# Tuning an antibody Fv against a clostridial DUF3850 domain

This site on the DUF3850 domain-containing protein from Clostridium posed a mixed chemical problem. Exposed aromatic and aliphatic side chains lay among charges of both signs, so a binder had to cover greasy surface without stranding the polar groups beside it.

Target sequence: MEYKLNISEKDFNDIYFGRKKFLVRNDNIDFKIGDILILKEYENEKYTGNIMHRVITYIENNNAYLKEDFLILGIAEISKLYT

Starting Fv: VH: EVQLVQSGAEVKKPGASVKVSCKASGYTSKDKFMYWVRQAPGQGLEWIGEIDTDGPDTNFNEKFKSRATLTVDTSTSTAYLELSSLRSEDTAVYYCARPGEFDYWGQGTLVTVSS VL: DIQMTQSPSSLSASVGDRVTITCKASQNIFILLAWFQQKPGKAPKGLIRSDPDNVSGVPSRFSGSGSGTDFTLTISSLQPEDFATYYCQQLLQRPFTFGQGTKVEIK

Predicted starting complex, target first:
């Protein structure tokens, strides 16, 4: 399944350069491992035109430290799965 | 409006190094990155690498990784590409570019490598 | 590396013609493709990023389509300023490779 998610310019840069390898979300979407995320960069609530693609590799959703309806998505570059 | 202004043309001998500058102006540059592309005469486009404008993080086309260095001076909003151990096949126009709604490109810098 | 193959390498067309340029990726790149226009002696100019929301700055006669491996740039009614070389670029994985280009010439 493919999903478009809006993320901040800081998160975009951190994920794009590999510093951040996860997302914390409350989208009320039943994400699955292997789902494709189309990550769209937003600055001041406006789409900047920057876009990238990640795969969900891990889901943390049953954790007493997470607020209700939040989950953590572990993500990776698609190319690392096919090499 | 974003404007990318590159340094002037260079003539180099094989084995030398070249450093091309790319100054950004007319916008906010926070949390953006810059990439570099070259075009040999009469040829297509070749992606060289990219740099985060806020940090030292870079990614390179493996073809250039051993010879290319990308840096940014945030105080002057200027990015640099340095290419060492130049060969005649490195003769090309070198472009800096910045992603966005549409990509903003510098005017290009011709680097000529000849004996 | 992902190979990008454009077709045709060149074409001749008249003002007002519908022009179609194709780009084929050597593997699935999903929607992650950009189109560029380059006039002689000038830097390339971004036309379309693979963005279904179609950001501003591009004349409406330009449209992109496709996903996976097969992509198309269409110019619905060719204008004099559209005679140029067009490049595609995949944005899935590094190095972000370009197609070899398609030159659009006046007939």
């Amino acid at each position: 399944m493919e999903y478009k998610l809006n993320i901040s310019e800081k998160d975009f840069n951190d994920i794009y350069f590999g510093r951040k390898k996860f997302l914390v979300r409350n989208d009320n979407i039943d994400f699955k491992i292997g789902d494709i995320l189309i990550l769209k960069e937003y600055e001041n609530e406006k789409y900047t035109g920057n876009i990238m693609h990640r795969v969900i590799t891990y889901i943390e959703n049953n954790n007493a430290y997470l607020k209700e309806d939040f989950l953590i998505l572990g993500i990776a570059e698609i190319s690392k799965l096919y090499t | 409006e974003v404007q990318l202004v590159q340094s002037g043309a260079e003539v180099k001998k094989p084995g030398a190094s070249v450093k091309v500058s790319c100054k950004a102006s007319g916008y906010t540059s926070k949390d953006k990155f810059m990439y570099w592309v070259r075009q040999a005469p009469g040829q297509g486009l070749e992606w060289i690498g990219e740099i985060d404008t806020d940090g030292p993080d870079t990614n390179f086309n493996e073809k250039f990784k051993s010879r290319a260095t990308l840096t940014v001076d945030t105080s002057t909003s200027t990015a640099y590409l340095e290419l060492s151990s130049l060969r005649s096949e490195d003769t090309a126009v070198y472009y800096c570019a910045r992603p966005g709604e549409f990509d903003y490109w510098g005017q290009g810098t011709l680097v000529t490598v000849s004996s | 590396d992902i190979q990008m193959t454009q077709s045709p390498s060149s074409l001749s067309a008249s003002v007002g013609d519908r022009v179609t340029i194709t780009c084929k990726a050597s593997q699935n790149i999903f929607i992650l493709l950009a189109w560029f226009q380059q006039k002689p002696g000038k830097a390339p100019k971004g036309l379309i990023r693979s963005d279904p929301d179609n950001v501003s700055g591009v004349p409406s006669r330009f449209s992109g389509s496709g996903s996976g491996t097969d992509f198309t740039l269409t110019i619905s009614s060719l204008q004099p300023e559209d005679f140029a070389t067009y490049y595609c670029q995949q944005l899935l994985q590094r190095p972000f490779t370009f197609g070899q280009g398609t030159k659009v010439e006046i007939k």

Structures and outcomes were all computed, not measured, with each mutation's effect inferred from how favorable the modelled interface looked. Each variant was built on and compared with the incumbent, the best design so far. Numbering is sequential along each chain. Binder residues are marked heavy or light, and all others belong to the target.

## Heavy D52W + light L92F

This pair was predicted to be severely damaging, and the variant could not be placed reliably. Heavy Asp52 in CDR-H2 had bonded to Asn13, touched Phe17 and paired with Arg19, while light Leu92 in CDR-L3 had rested on Ile78. Lost charge pairing or added bulk at either position could have been responsible.

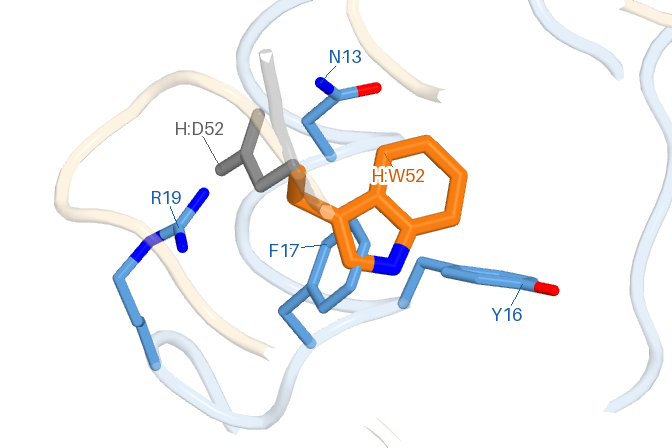
Heavy D52W overlaid on the earlier pose near Asn13, Phe17 and Arg19, with the old side chain gray, the new one orange and target residues blue. These views use one predicted model apiece and draw its polar contacts as dashes; the discussion ignores those that don't recur across predictions.

## Heavy E50S + D57Y

These CDR-H2 mutations were predicted to be damaging. Heavy Ser50 kept a hydrogen bond to Tyr16 but packed against Phe17 instead, and heavy Tyr57 replaced a salt bridge to Arg19 with simple packing. Light Arg94 also lost hold of Tyr16. New polar contacts elsewhere apparently did not compensate.

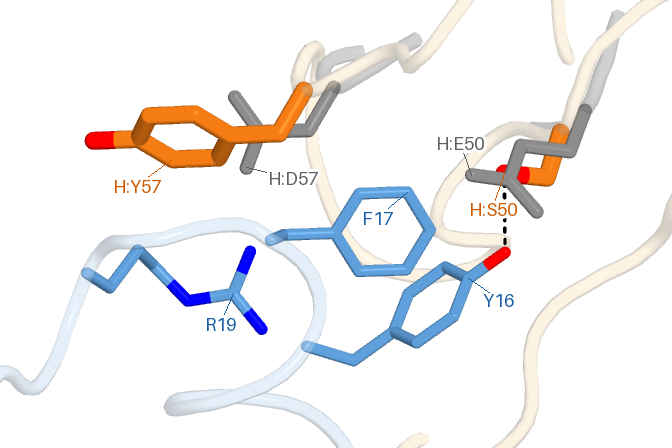
Heavy E50S + D57Y beside Tyr16, Phe17 and Arg19.

## Light L32R + D51S

The prediction was severely damaging, with no trustworthy pose. Light Leu32 in CDR-L1 had covered Ile51, Met52 and His53, and light Asp51 in CDR-L2 had engaged Lys40 and Tyr47. Adding a cation while removing an anion may have suited this lysine-bearing face poorly.

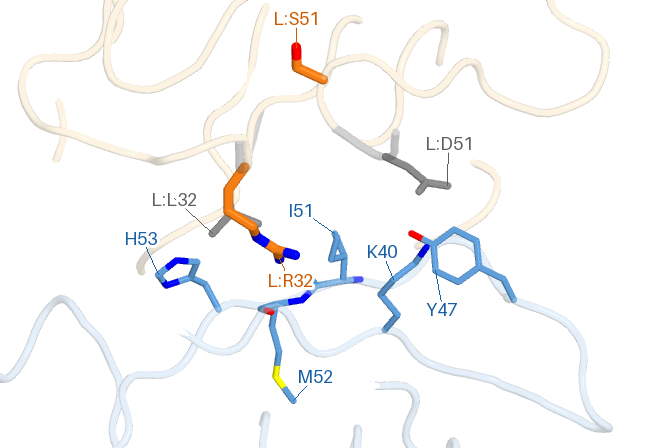
Light L32R + D51S overlaid on the earlier pose near Lys40, Tyr47, Ile51, Met52 and His53.

## Light F30Q

On its own, this CDR-L1 mutation was predicted to be severely damaging. Light Phe30 had lain against His53 and Ile78, and with glutamine no convincing complex formed. A flexible amide was probably a poor substitute for a broad, nonpolar ring.

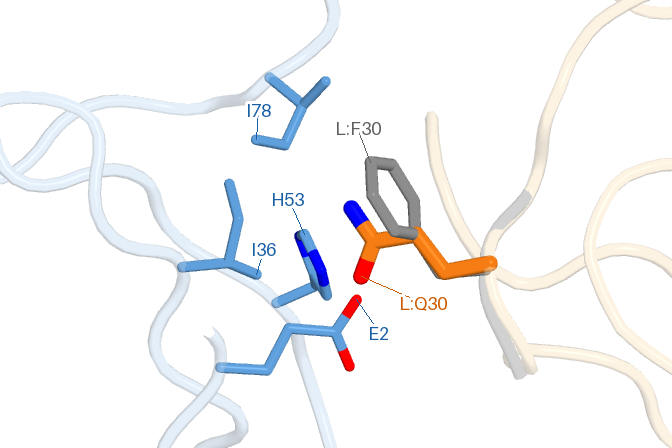
Light F30Q overlaid on the earlier pose near Glu2, Ile36, His53 and Ile78.

## Light F30K

Lysine was likewise predicted to be severely damaging, again leaving the pose uncertain. Its methylene chain apparently could not replace the ring on His53 and Ile78, and its charge would have been costly to bury.

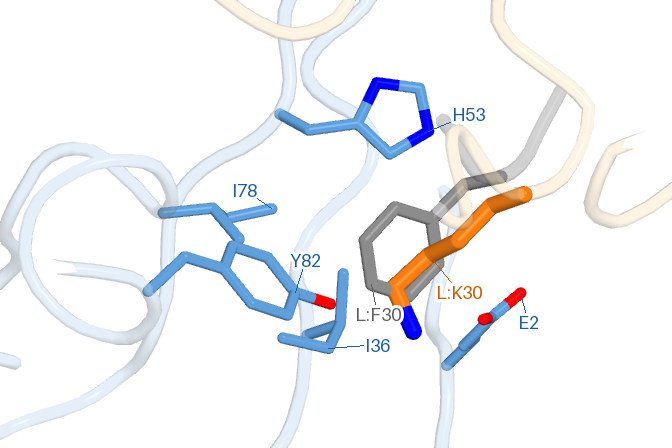
Light F30K near Glu2, Ile36, His53, Ile78 and Tyr82.

## Heavy F33R + D52S

This variant was predicted to be advantageous and became the incumbent. In CDR-H1, heavy Arg33 retained phenylalanine's packing on Tyr16 and Phe17, reached Phe12, hydrogen-bonded to Asn13 and took over the Glu41 salt bridge from heavy Lys32. Arginine can lie against rings while its tip serves polar partners, which plausibly suited this spot. Heavy Ser52 kept a hydrogen bond to Arg19, and heavy Asp54 picked up Asn13 and Arg19, the old aspartate's partners.

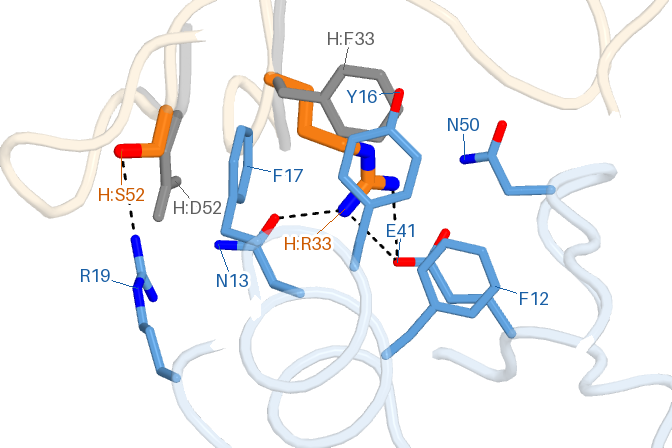
Heavy F33R + D52S among Phe12, Asn13, Tyr16, Phe17, Arg19 and Glu41.

## Heavy R33Y + P99S

Together these were predicted to be severely damaging. Heavy Tyr33 still covered Tyr16 and Phe17 but lost Phe12, Asn13 and Glu41. Heavy position 99 in CDR-H3 only grazed Asn50 either way, although neighboring heavy Gly100 lost its backbone bond to that residue. Losing arginine was the more visible cause, but removing proline could also have loosened the loop.

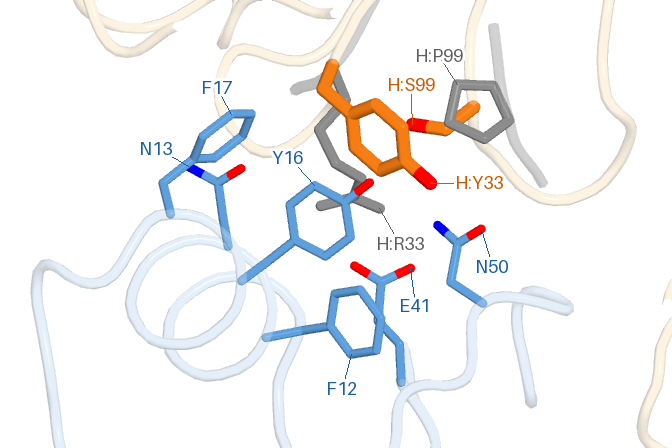
Heavy R33Y + P99S near Phe12, Asn13, Tyr16, Phe17, Glu41 and Asn50.

## Light L32Y + R94K

A damaging effect was predicted. Light Tyr32 preserved leucine's packing and added hydrogen bonds to His53. In CDR-L3, however, light Lys94 merely touched Tyr16, where arginine had bonded to its backbone and paired with Glu77. Guanidinium may have spanned those partners better than a single amine, though the tyrosine could have contributed to the loss.

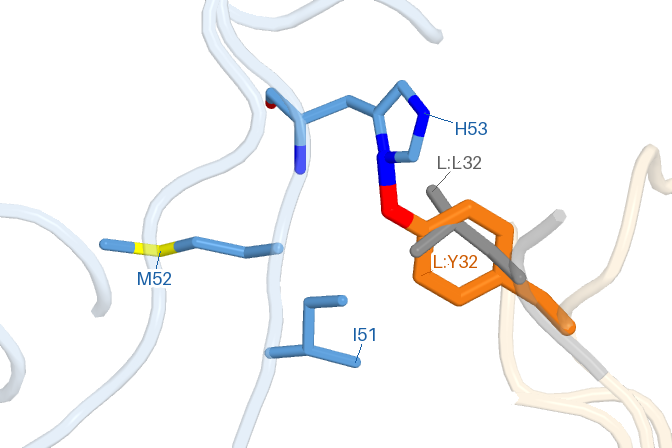
Light L32Y against Ile51, Met52 and His53.

## Light N54F

This CDR-L2 mutation was predicted to be tolerated, and the incumbent stayed. Light Asn54 had lacked a steady partner, whereas phenylalanine lay across the loop of Tyr47, Thr48 and Gly49. Polar contacts to Asn50 and Lys40 disappeared elsewhere, perhaps cancelling the gain.

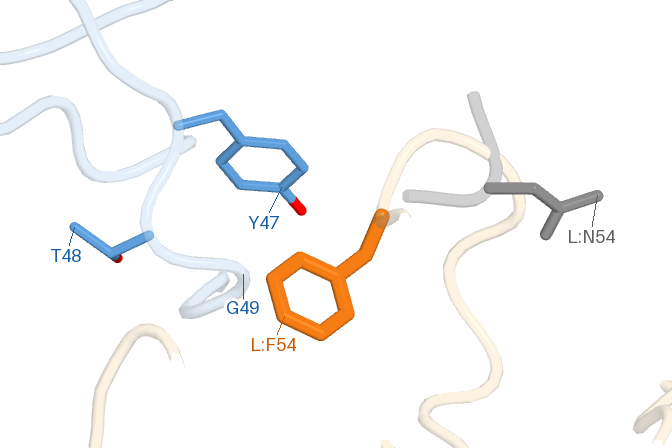
Light N54F beside Tyr47, Thr48 and Gly49.

## Light L32Q

Glutamine was predicted to be advantageous and was carried forward. Light Gln32 gave up Met52 but still packed on Ile51 and His53, now hydrogen-bonding to the Ile51 backbone and to His53. A slim, neutral amide seemed well matched to a strand offering both packing surface and polar partners. Heavy Tyr35 also gained a bond to Tyr16, while light Asp51 lost its Lys40 salt bridge.

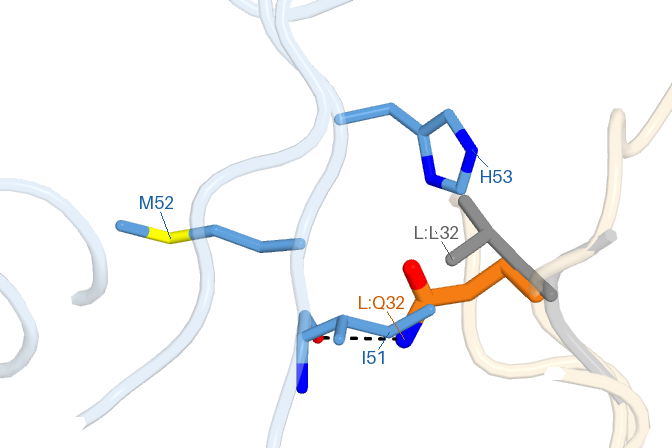
Light L32Q against Ile51, Met52 and His53.

## Heavy K32Y

Predicted to be tolerated, this CDR-H1 mutation was not kept. Heavy Lys32 had only leaned on Asn13, and tyrosine extended that contact to Glu9. With heavy Arg33 serving Glu41, the lysine's charge appeared dispensable.

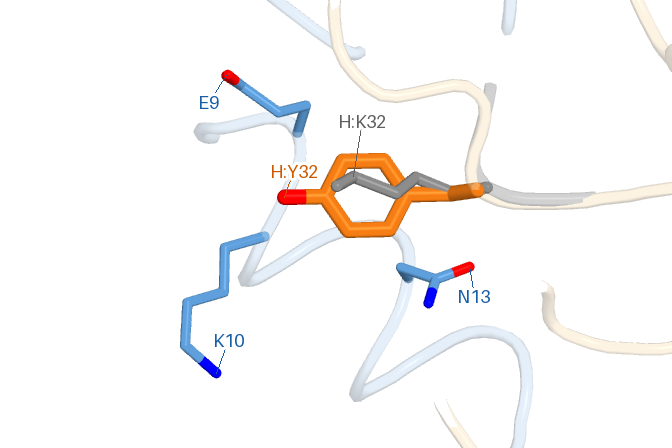
Heavy K32Y near Glu9, Lys10 and Asn13.

## Heavy K30H + S52D

The pair was predicted to be tolerated, leaving the incumbent in place. Heavy His30 dropped lysine's contact with Glu43. Heavy Asp52 recovered its Asn13 bond and Arg19 salt bridge as heavy Asp54 lost both. The aspartates seemed to take turns at one job, hinting that heavy Arg33 had mattered more than heavy Ser52 in the earlier gain.

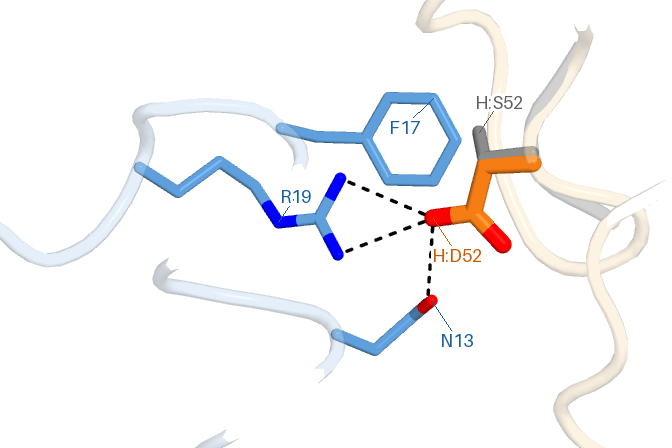
Heavy S52D beside Asn13, Phe17 and Arg19.

## Heavy K30T

Threonine too was predicted to be tolerated and was left behind. It touched Thr48 instead of Glu43, which passed to heavy Ser29. Hydrogen bonds to Tyr16 and Asn50 lapsed without evident cost, and this CDR-H1 position looked permissive.

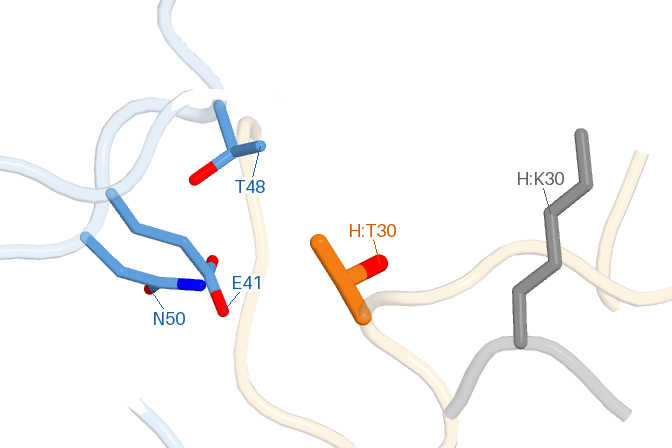
Heavy K30T near Glu41, Thr48 and Asn50, with the old binder overlaid on the new pose.

## Light N54F + L92I

This combination was predicted to be advantageous and replaced the incumbent. Light Phe54 again covered Tyr47, Thr48 and Gly49, which asparagine had hardly reached. Light Ile92 touched His53 and Ile78 just as leucine had, while light Gln27 and light Asn28 newly engaged Tyr82. The branched side chain may have shifted the neighboring loop. Still, N54F had been tested alone only on an earlier background, so neither mutation could take sole credit.

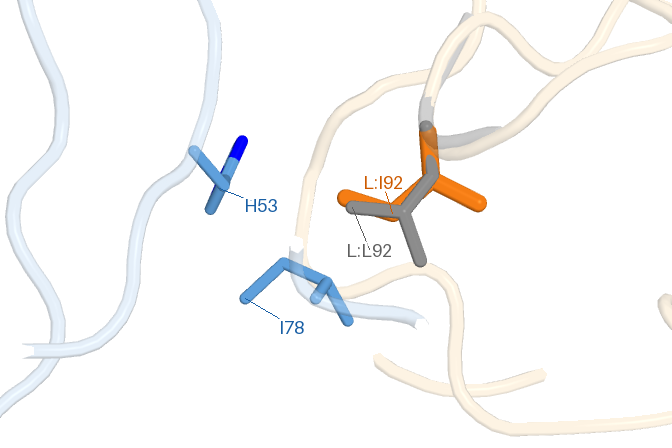
Light L92I against His53 and Ile78.

## Heavy D57T + light D53Q

Removing these two acids was predicted to be damaging. Heavy Thr57 stayed on Phe17 but reduced the Arg19 salt bridge to a hydrogen bond. In CDR-L2, light Gln53 traded a Lys4 salt bridge for a hydrogen bond to Lys40, and light Asp51 lost Lys4 too. Neutral partners probably served these cations less well.

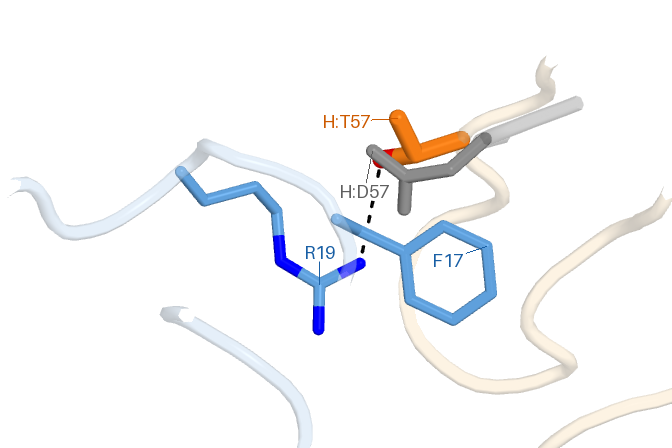
Heavy D57T beside Phe17 and Arg19.

## Light Q32Y + I92L

The predicted effect was severely damaging. Light Tyr32 reached Met52 and still bonded to His53, but lost the Ile51 backbone bond. Light Leu92 made no lasting contact, light Gln27 and light Asn28 released Tyr82, and light Phe30 left Ile36. Since leucine had packed well before, the bulky tyrosine may have displaced its neighbors.

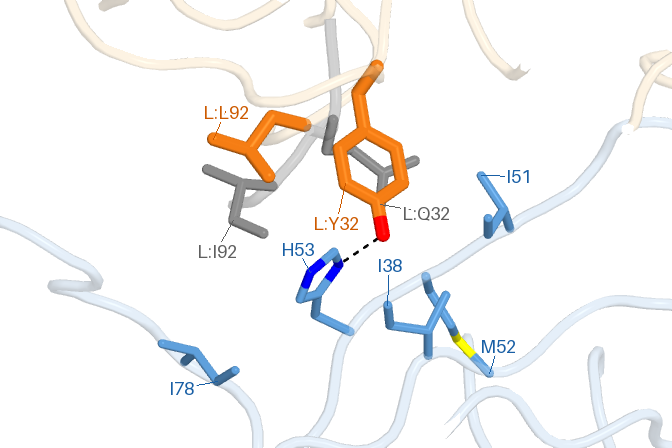
Light Q32Y + I92L near Ile38, Ile51, Met52, His53 and Ile78.

## Heavy S52Y + light F30K

This variant was predicted to be severely damaging. Heavy Tyr52 packed on Asn13, Phe17 and Arg19 and bonded to Asp14, though it lost serine's bond to Arg19. Light Lys30 kept only His53, abandoning Ile36 and Ile78. F30K had already been very costly alone, so the tyrosine's effect remained unclear.

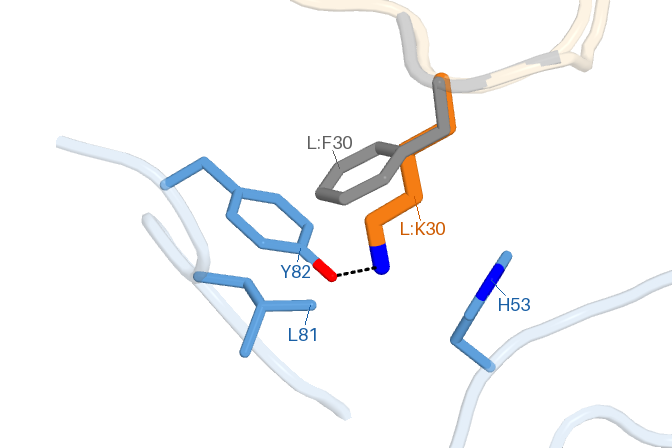
Light F30K near His53, Leu81 and Tyr82, with the old binder overlaid on the new pose.

## Heavy G100V

Valine in CDR-H3 was predicted to be tolerated and was not adopted. Glycine had only brushed Thr48 and Asn50, and valine only brushed Asn50, so the extra carbons apparently found little to cover.

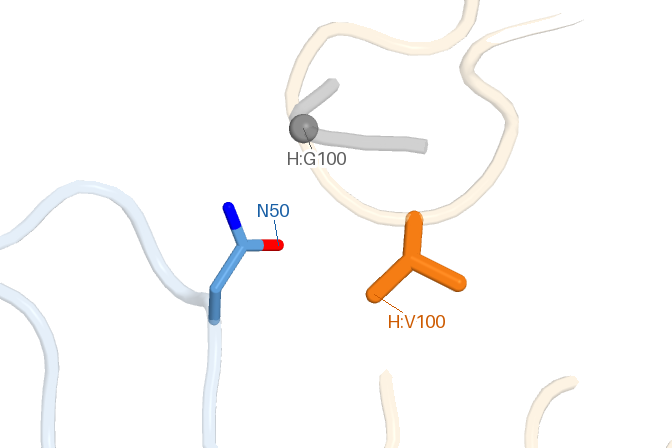
Heavy G100V near Asn50, with the old binder overlaid on the new pose.

## The resulting design

The best design carried heavy F33R + D52S and light L32Q + N54F + L92I. It was predicted to be far better than the start, with a confidently modelled interface.

Final Fv: VH: EVQLVQSGAEVKKPGASVKVSCKASGYTSKDKRMYWVRQAPGQGLEWIGEISTDGPDTNFNEKFKSRATLTVDTSTSTAYLELSSLRSEDTAVYYCARPGEFDYWGQGTLVTVSS VL: DIQMTQSPSSLSASVGDRVTITCKASQNIFIQLAWFQQKPGKAPKGLIRSDPDFVSGVPSRFSGSGSGTDFTLTISSLQPEDFATYYCQQLIQRPFTFGQGTKVEIK

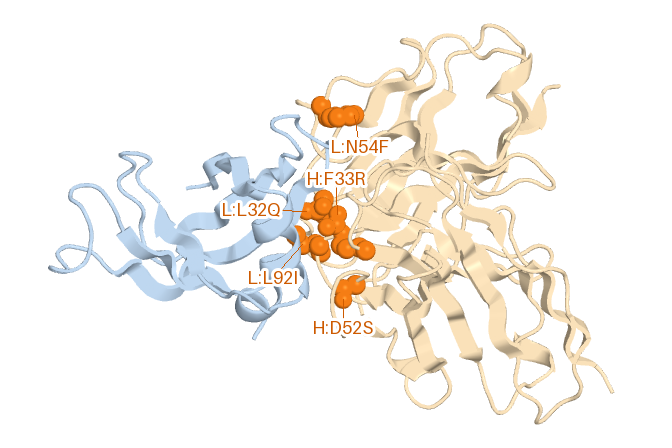
The whole final complex, with the target pale blue, the binder pale orange and side chains differing from the start as orange spheres.

## What the predictions favored

On the helix bearing Phe12, Asn13, Tyr16 and Phe17, the predictions favored arginine at heavy 33, combining ring packing with a reach to Glu41. Light Arg94 linked the Tyr16 backbone to Glu77, and heavy Glu50 bonded to Tyr16. Small polar residues, serine or aspartate, suited heavy 52. Acids were favored opposite the cations, at heavy 54 and 57 for Arg19 and light 51 and 53 for Lys4, though this evidence came from paired mutations.

Around Ile36, His53 and Ile78, the clearest preferences were phenylalanine at light 30 and glutamine at light 32, the latter bonding to the Ile51 backbone. Isoleucine at light 92 and phenylalanine at light 54 were favored as a pair. Heavy 30, 32 and 100 had room for variation.

The firmest thing to avoid was a polar or charged replacement for light Phe30. Large aromatics at heavy 52, tyrosine or arginine at light 32, and neutral replacements for the acids facing Arg19 and the lysines also appeared only in variants predicted to be damaging, although always alongside another mutation.